The target was a segment of polyribonucleotide nucleotidyltransferase from Pentapetalae: MSKCSPPPSKMLSKYAPLIHVMKVKPEKINLIIGSGGKKVKSIIEETGVEYIDTQDDGIVKITAKDQSSLEKSKAIISKLTMVPTVGDIYRERQRK

The starting design was a 68-residue minibinder: SSGSSSKEIFLEMLRNKVRKFIKEVKEKGIKKDSPEYKKKYKILIGFANQYGDDDIKKKVKKEIKKNL

Predicted structure:
């Protein structure tokens, strides 16, 4: 009997977390974490990722149960860390 | 079953980060009231709080105080 579960089995996607590694400027790690960890907690709650591992050297590892959560968290983190901190020099309106 | 949760993996990483912090403070002689200590400590506590579980944060603070 060579038949297994239906071809598009969801068991692995449900129990096999996705991991994404990205690099941000080390000084931006604080923006991801936020005061007392409030920002990283908010990111997890908003996106549904499992956890976010931040390292001093700017490496960020995102563990998520699905691609949608992963992509949402990547977008938030990228926006937090690719823009100047508040109070820095504003150059242009490069939104959109 | 589901005993290997992402929270357990997170706690293992946190324990490793706490151990590294304590080791670095001891090796470099970083004073508890120095800016370098406070910066590293704040980042570590923030990481510990990513689930919003105050027990985790308190345990990290206690472990650091015991060793430093």
């Amino acid at each position: 009997m060579s038949k297994c579960s239906p071809p598009p089995s969801k068991m692995l996607s449900k129990y096999a977390p996705l991991i994404h590694v990205m690099k941000v400027k080390p000084e931006k790690i604080n923006l991801i974490i936020g005061s007392g960890g409030k920002k990283v907690k908010s990111i997890i709650e908003e996106t549904g990722v499992e956890y976010i591992d931040t390292q001093d050297d700017g490496i960020v590892k995102i563990t998520a149960k699905d691609q949608s959560s992963l992509e949402k968290s990547k977008a938030i983190i990228s926006k937090l860390t690719m823009v100047p901190t508040v109070g820095d020099i504003y150059r242009e309106r490069q939104r959109k | 079953s589901s005993g290997s949760s992402s929270k357990e993996i997170f706690l293992e990483m946190l324990r490793n980060k706490v151990r590294k912090f304590i080791k670095e403070v001891k090796e470099k002689g970083i004073k508890k009231d120095s800016p370098e200590y406070k910066k590293k400590y704040k980042i570590l506590i923030g990481f510990a709080n990513q689930y919003g579980d105050d027990d985790i944060k308190k345990k990290v603070k206690k472990e650091i105080k015991k060793n430093l």

The site comprised the target's strand E50 to Q55, the adjoining D56, and helices bearing I33, V40, K41 and I44, linked by a glycine-rich loop. Binder helix 1 lay against the strand, mainly around target Y51, while helix 2 spanned strand, helices and loop. All structures and outcomes described here were predicted by computation, and none was tested experimentally.

Each variant was made from the best design so far, called the template. Residues belong to the binder unless identified as the target's.

## Variant 1: M13F+Q50T

M13 rested on target Y51 and D53. Q50 packed against target V40, I44 and Y51 and hydrogen-bonded to the backbone of target I52. The pair M13F+Q50T was predicted to underperform the template by a wide margin. No reliable bound arrangement emerged. Threonine may have been too short to reach the strand, or phenylalanine too bulky, but their effects could not be separated.

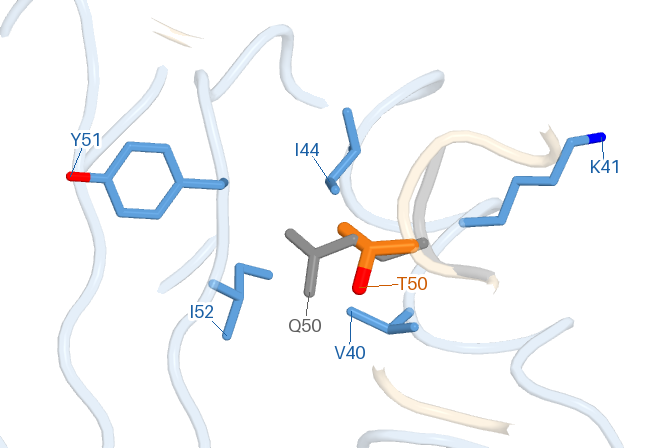
Q50T laid onto the template's pose, with the old side chain gray, the new one orange, and target V40, I44, Y51 and I52 blue. Here and below, any dashes link polar atoms that lie close in one sampled model; the text goes by what most predictions agree on, which may be fewer bonds.

## Variant 2: G46W

G46, in helix 2, only grazed target I33, G36, G37 and V40. In terms of predicted binding, G46W was a long step backward. The binder could no longer be placed with confidence, probably because the helix approached the target too closely here to admit an indole ring.

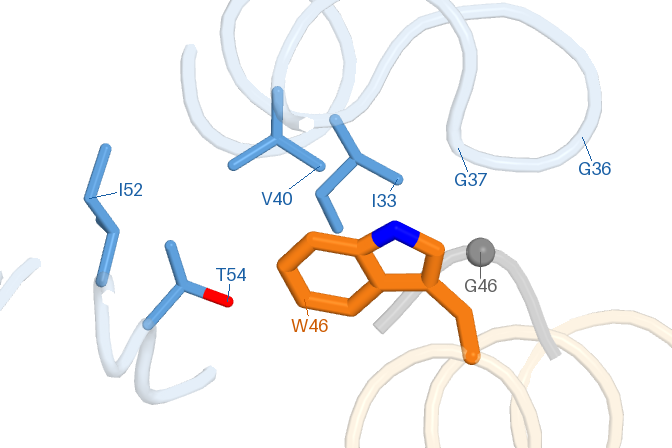
G46W with target I33, G36, G37 and V40.

## Variant 3: G46I+N49T

G46 skimmed the target's loop, and N49 hydrogen-bonded to the backbone of target G36. By the model's reckoning, G46I+N49T was a weaker binder than the template. I46 contacted target I33, G36 and G37, and T49 hydrogen-bonded to target K41. However, I9 lost its packing against target Y51, Q50 its packing against target V40, and binder Y51 its bond to the backbone of target E50. Bulk at position 46 may have displaced the binder, although threonine could have contributed.

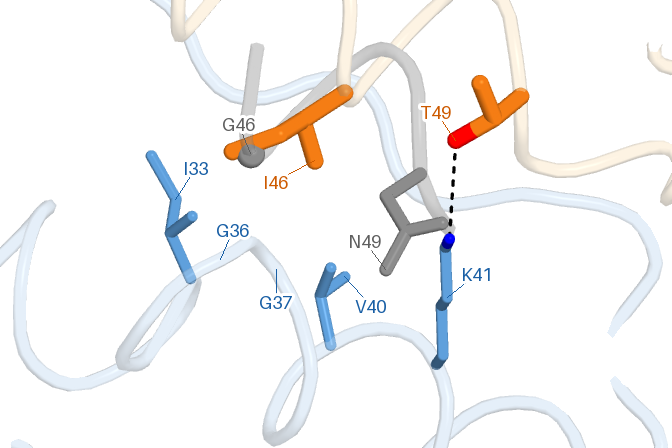
G46I+N49T with target I33, G36, G37 and K41.

## Variant 4: N49E

N49, with its bond to the backbone of target G36, was next replaced alone. N49E was predicted to outperform the template and was carried forward. Glutamate lay against target G37 and K41 and formed a salt bridge with that lysine. The charge pairing apparently outweighed the contacts that S6, I9 and Y51 lost along the target's strand.

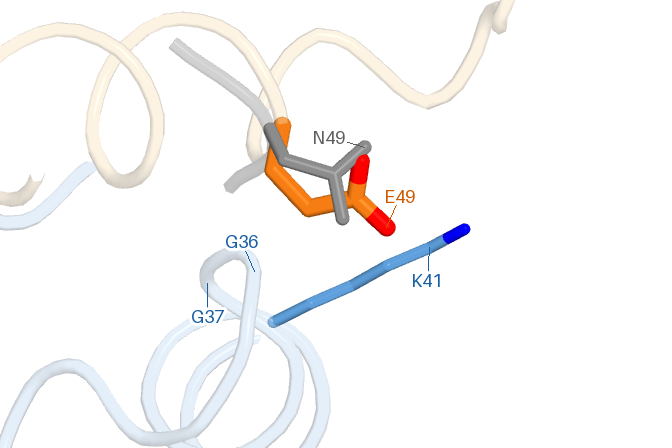
N49E with target G36, G37 and K41.

## Variant 5: F10M+K42N

F10 touched target Y51, and K42 lay across target N30 and I33. In computed binding, F10M+K42N was an improvement, and both replacements joined the template. M10 kept the contact with target Y51, while N42 hydrogen-bonded to target N30. The gain could have come from the new bond, from a better fit of flexible methionine against the ring, or from both.

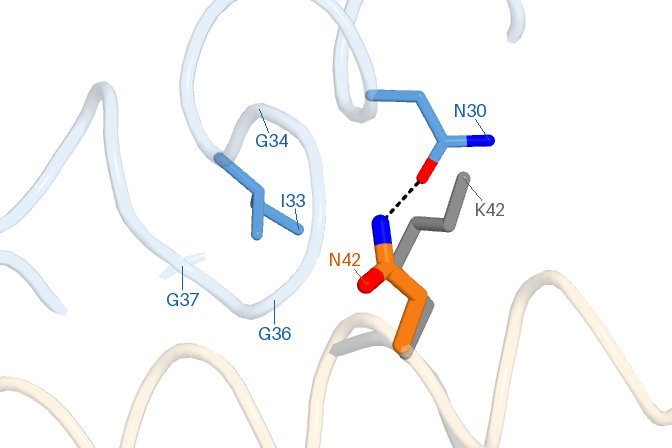
K42N with target N30, I33 and G34.

## Variant 6: S6F+E49L

S6 hydrogen-bonded to target E50, and E49 paired with target K41. The model rated S6F+E49L a weaker binder than the template. F6 reached target P17, E50, T63 and K65, and L49 still lay against target G37 and K41, but both polar interactions were gone. Hydrophobic contact was probably a poor substitute beside these charged groups.

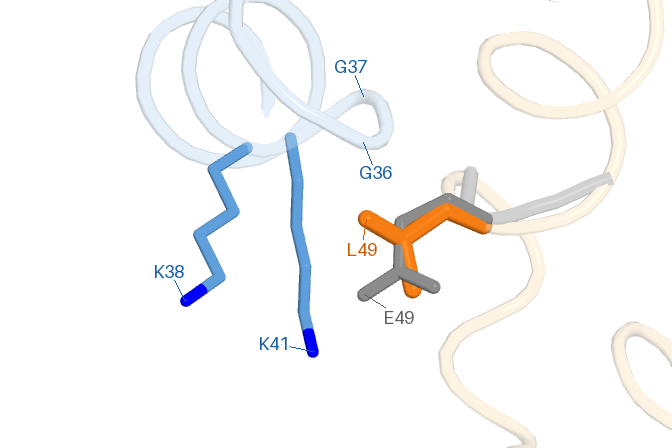
E49L with target G36, G37, K38 and K41.

## Variant 7: I43L

I43, in helix 2, sat against target I29, I33 and D56. I43L was expected to underperform the template. Leucine retained target I33 and D56 but no longer reached target I29. Because the two side chains are isomers, the loss suggested that the position of the branch mattered to the fit.

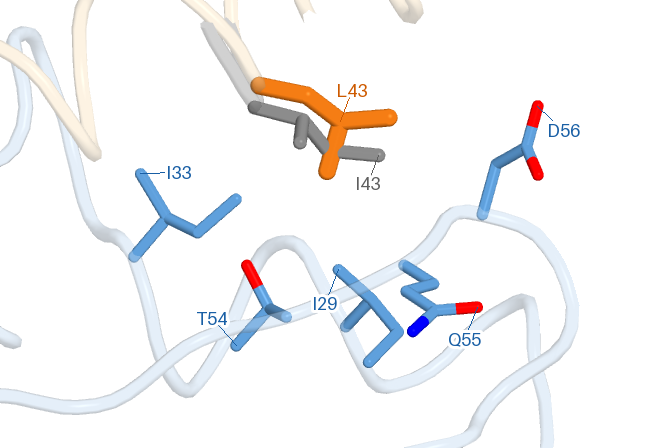
I43L with target I29, I33 and D56.

## Variant 8: F47Y

F47 lay over target Y51 and D53. For predicted binding, F47Y was a large step backward. Tyrosine touched the same residues, so the contacts did not explain the result. One possibility was that its hydroxyl was withdrawn from water without gaining a hydrogen-bond partner.

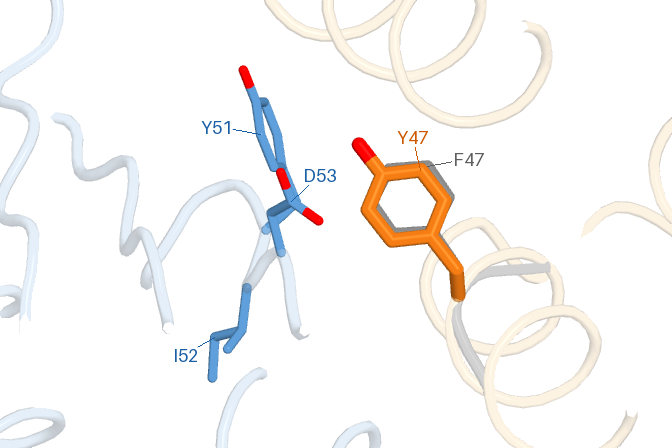
F47Y with target Y51, I52 and D53.

## Variant 9: I9K+Q50N

I9 touched target Y51, while Q50 nestled among target V40, I44 and I52 and bonded to the backbone of the last. As modelled, I9K+Q50N bound far more weakly than the template.

K9 made no lasting contact. N50 kept the backbone bond and touched target I44 and Y51, but not target V40. Elsewhere, N42 and I45 gained contacts with the target's loop, while S6 lost its bond to target E50, M13 its contact with target D53, and E49 its salt bridge. The shorter amide may have pulled the binder out of position, and lysine may have suited the target's tyrosine ring poorly.

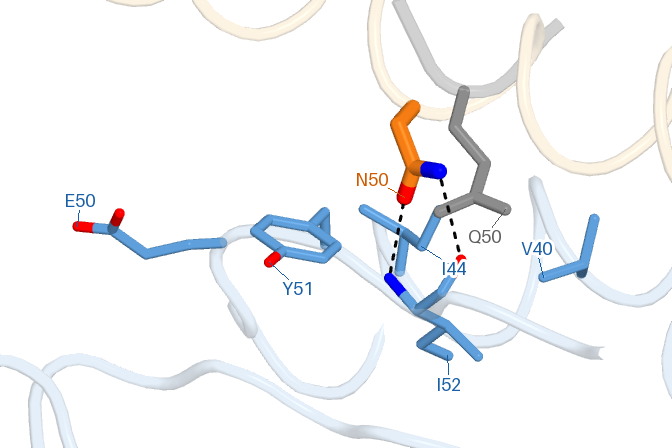
Q50N with target V40, I44, Y51 and I52.

## Variant 10: I9V

I9, resting on target Y51, was shortened by one carbon. I9V was predicted to roughly match the template, which kept isoleucine. Valine still reached the tyrosine, suggesting that a smaller hydrophobic group sufficed.

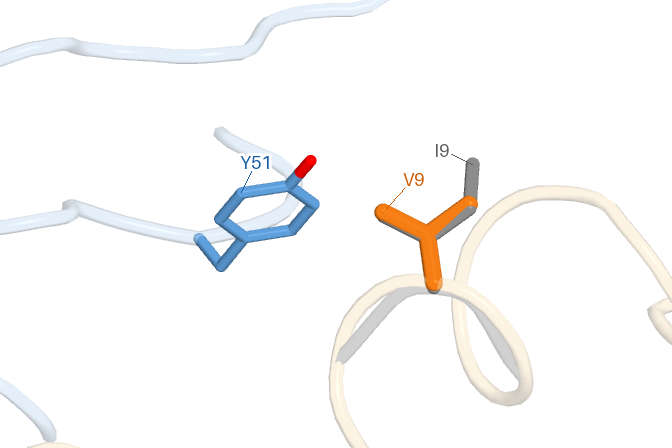
I9V with target Y51.

## Variant 11: S5Y+S6R

Early in helix 1, S5 had no persistent partner, and S6 hydrogen-bonded to target E50. In terms of modelled binding, S5Y+S6R improved on the template and took its place. R6 lay along target E50, bonded to its backbone and formed a salt bridge with its carboxylate. Y5 found no stable contact. Arginine offered the likelier explanation, but neither replacement was tried alone.

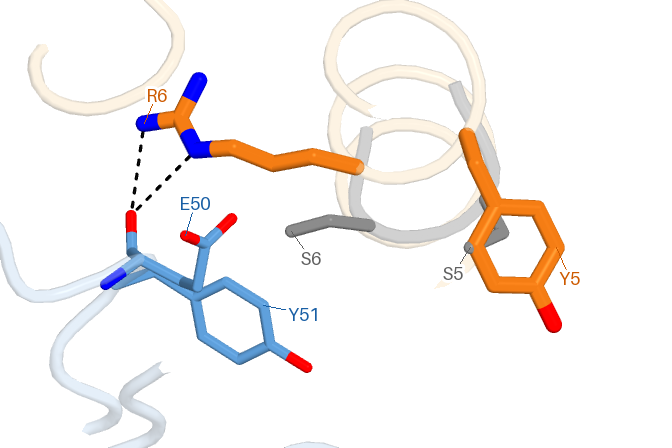
S5Y+S6R with target E50 and Y51.

## Variant 12: G3M+K7E

Neither G3 nor K7, both in helix 1, engaged the target consistently. By the model's estimate, G3M+K7E was a much weaker binder than the template. The new residues did not engage it either, leaving the loss unexplained by contacts. A change in the helix's charge or conformation might have been responsible.

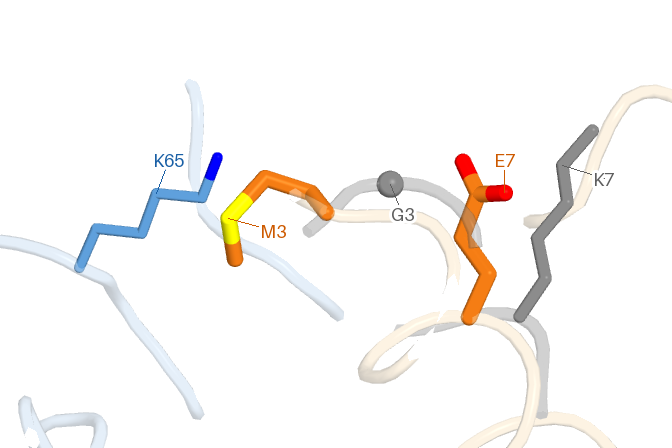
G3M+K7E with target K65.

## Variant 13: K31S+K39F

K31 lay in a loop without a regular target partner. K39, in helix 2, hydrogen-bonded to the backbones of target P26 and D56 and leaned on the latter. K31S+K39F was computed to perform about as well as the template and was not retained. F39 packed against target I29, N30 and D56, while E24 came near the like charge of target D56. The new packing may have offset both the lost bonds and this repulsion.

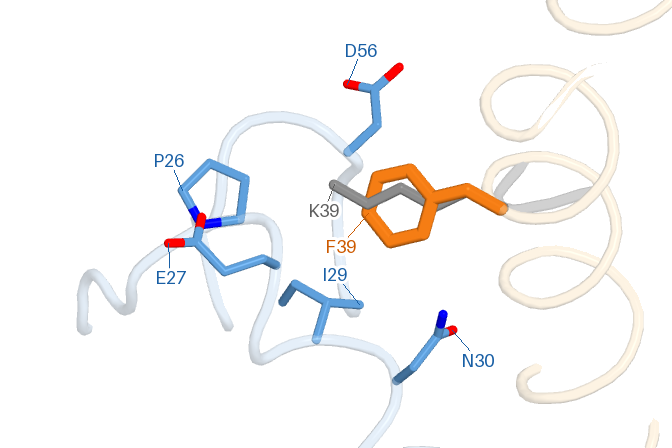
K39F with target P26, I29, N30 and D56.

## Variant 14: K39L+G46L

K39 bonded to target P26 and D56, and G46 brushed target I33, G37 and V40. In predicted binding, K39L+G46L fell far behind the template. No dependable complex was obtained. Since position 39 had tolerated a hydrophobic residue and every earlier variant enlarging G46 had fared poorly, crowding by L46 was the more plausible cause.

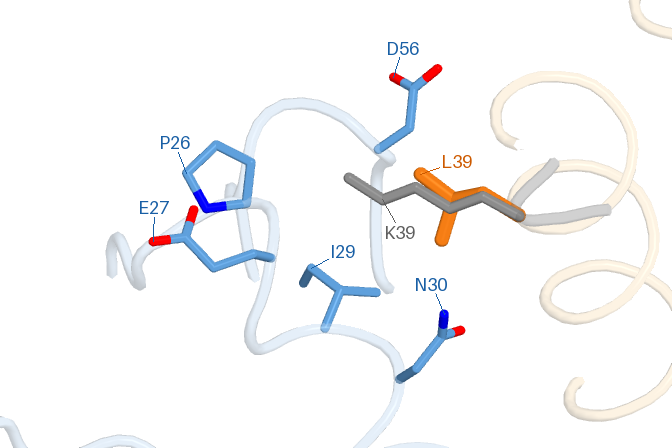
K39L laid onto the template's pose, with target P26, I29, N30 and D56.

## Variant 15: K39F

K39, the partner of target P26 and D56, was now replaced with K31 left intact. The model judged K39F about as good a binder as the template, which remained unchanged. F39 again met target I29, N30 and D56, and E24 again approached target D56. The exchange of hydrogen bonds for packing thus appeared neutral in itself, with no hidden compensation from K31S in variant 13.

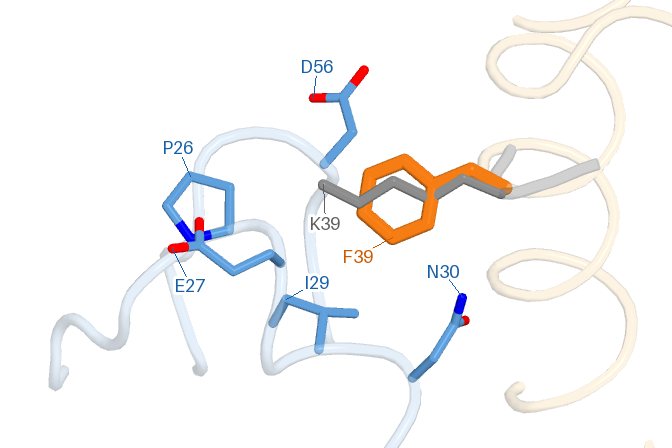
K39F with target P26, E27, I29, N30 and D56.

## Variant 16: I9F+M13K

I9 and M13 both rested on target Y51, and M13 also touched target D53. I9F+M13K was predicted to underperform the template severely. The binder had no well-defined placement. A larger ring at 9 or a charge at 13 could have disrupted the hydrophobic cluster around the target's tyrosine.

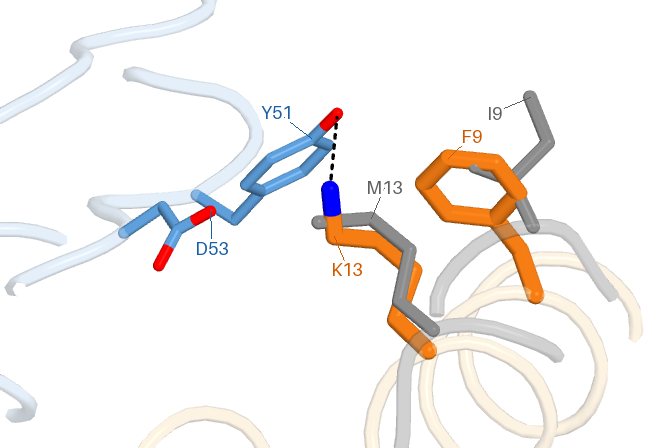
I9F+M13K with target Y51 and D53.

## The final design

The best design was variant 11, which carried S5Y+S6R+F10M+K42N+N49E. It was predicted to bind far better than the starting design, through a confidently modelled interface.

Its sequence was: SSGSYRKEIMLEMLRNKVRKFIKEVKEKGIKKDSPEYKKKYNILIGFAEQYGDDDIKKKVKKEIKKNL

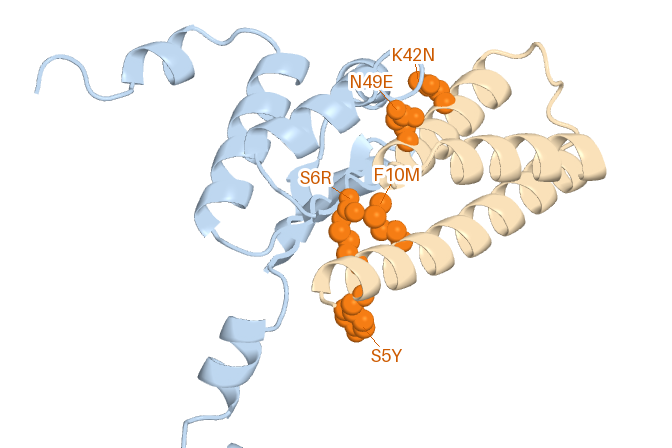
The final complex, with the target pale blue, the binder pale orange, and side chains that differ from the start as orange spheres.

The predictions favored a hydrophobic center bordered by complementary charges. I9, M10, M13 and F47 gathered around target Y51, with valine acceptable at 9, and isoleucine at 43 suited target I29 and I33 better than leucine. Glutamine at 50 reached both target V40 and the backbone of target I52. Around this center, R6, K17 and K40 paired with target E50, D53 and D56, respectively, and N42 bonded to target N30. Glutamate at 49, facing target K41, was the only gain traced to a single replacement. Position 39 accepted either lysine or phenylalanine.

The predictions argued against enlarging G46 or adding a hydroxyl to F47. Less certainly, because the replacements came in pairs, they also disfavored shortening Q50, putting a ring or charge at 9 or 13, making 6 and 49 hydrophobic, and combining G3M with K7E.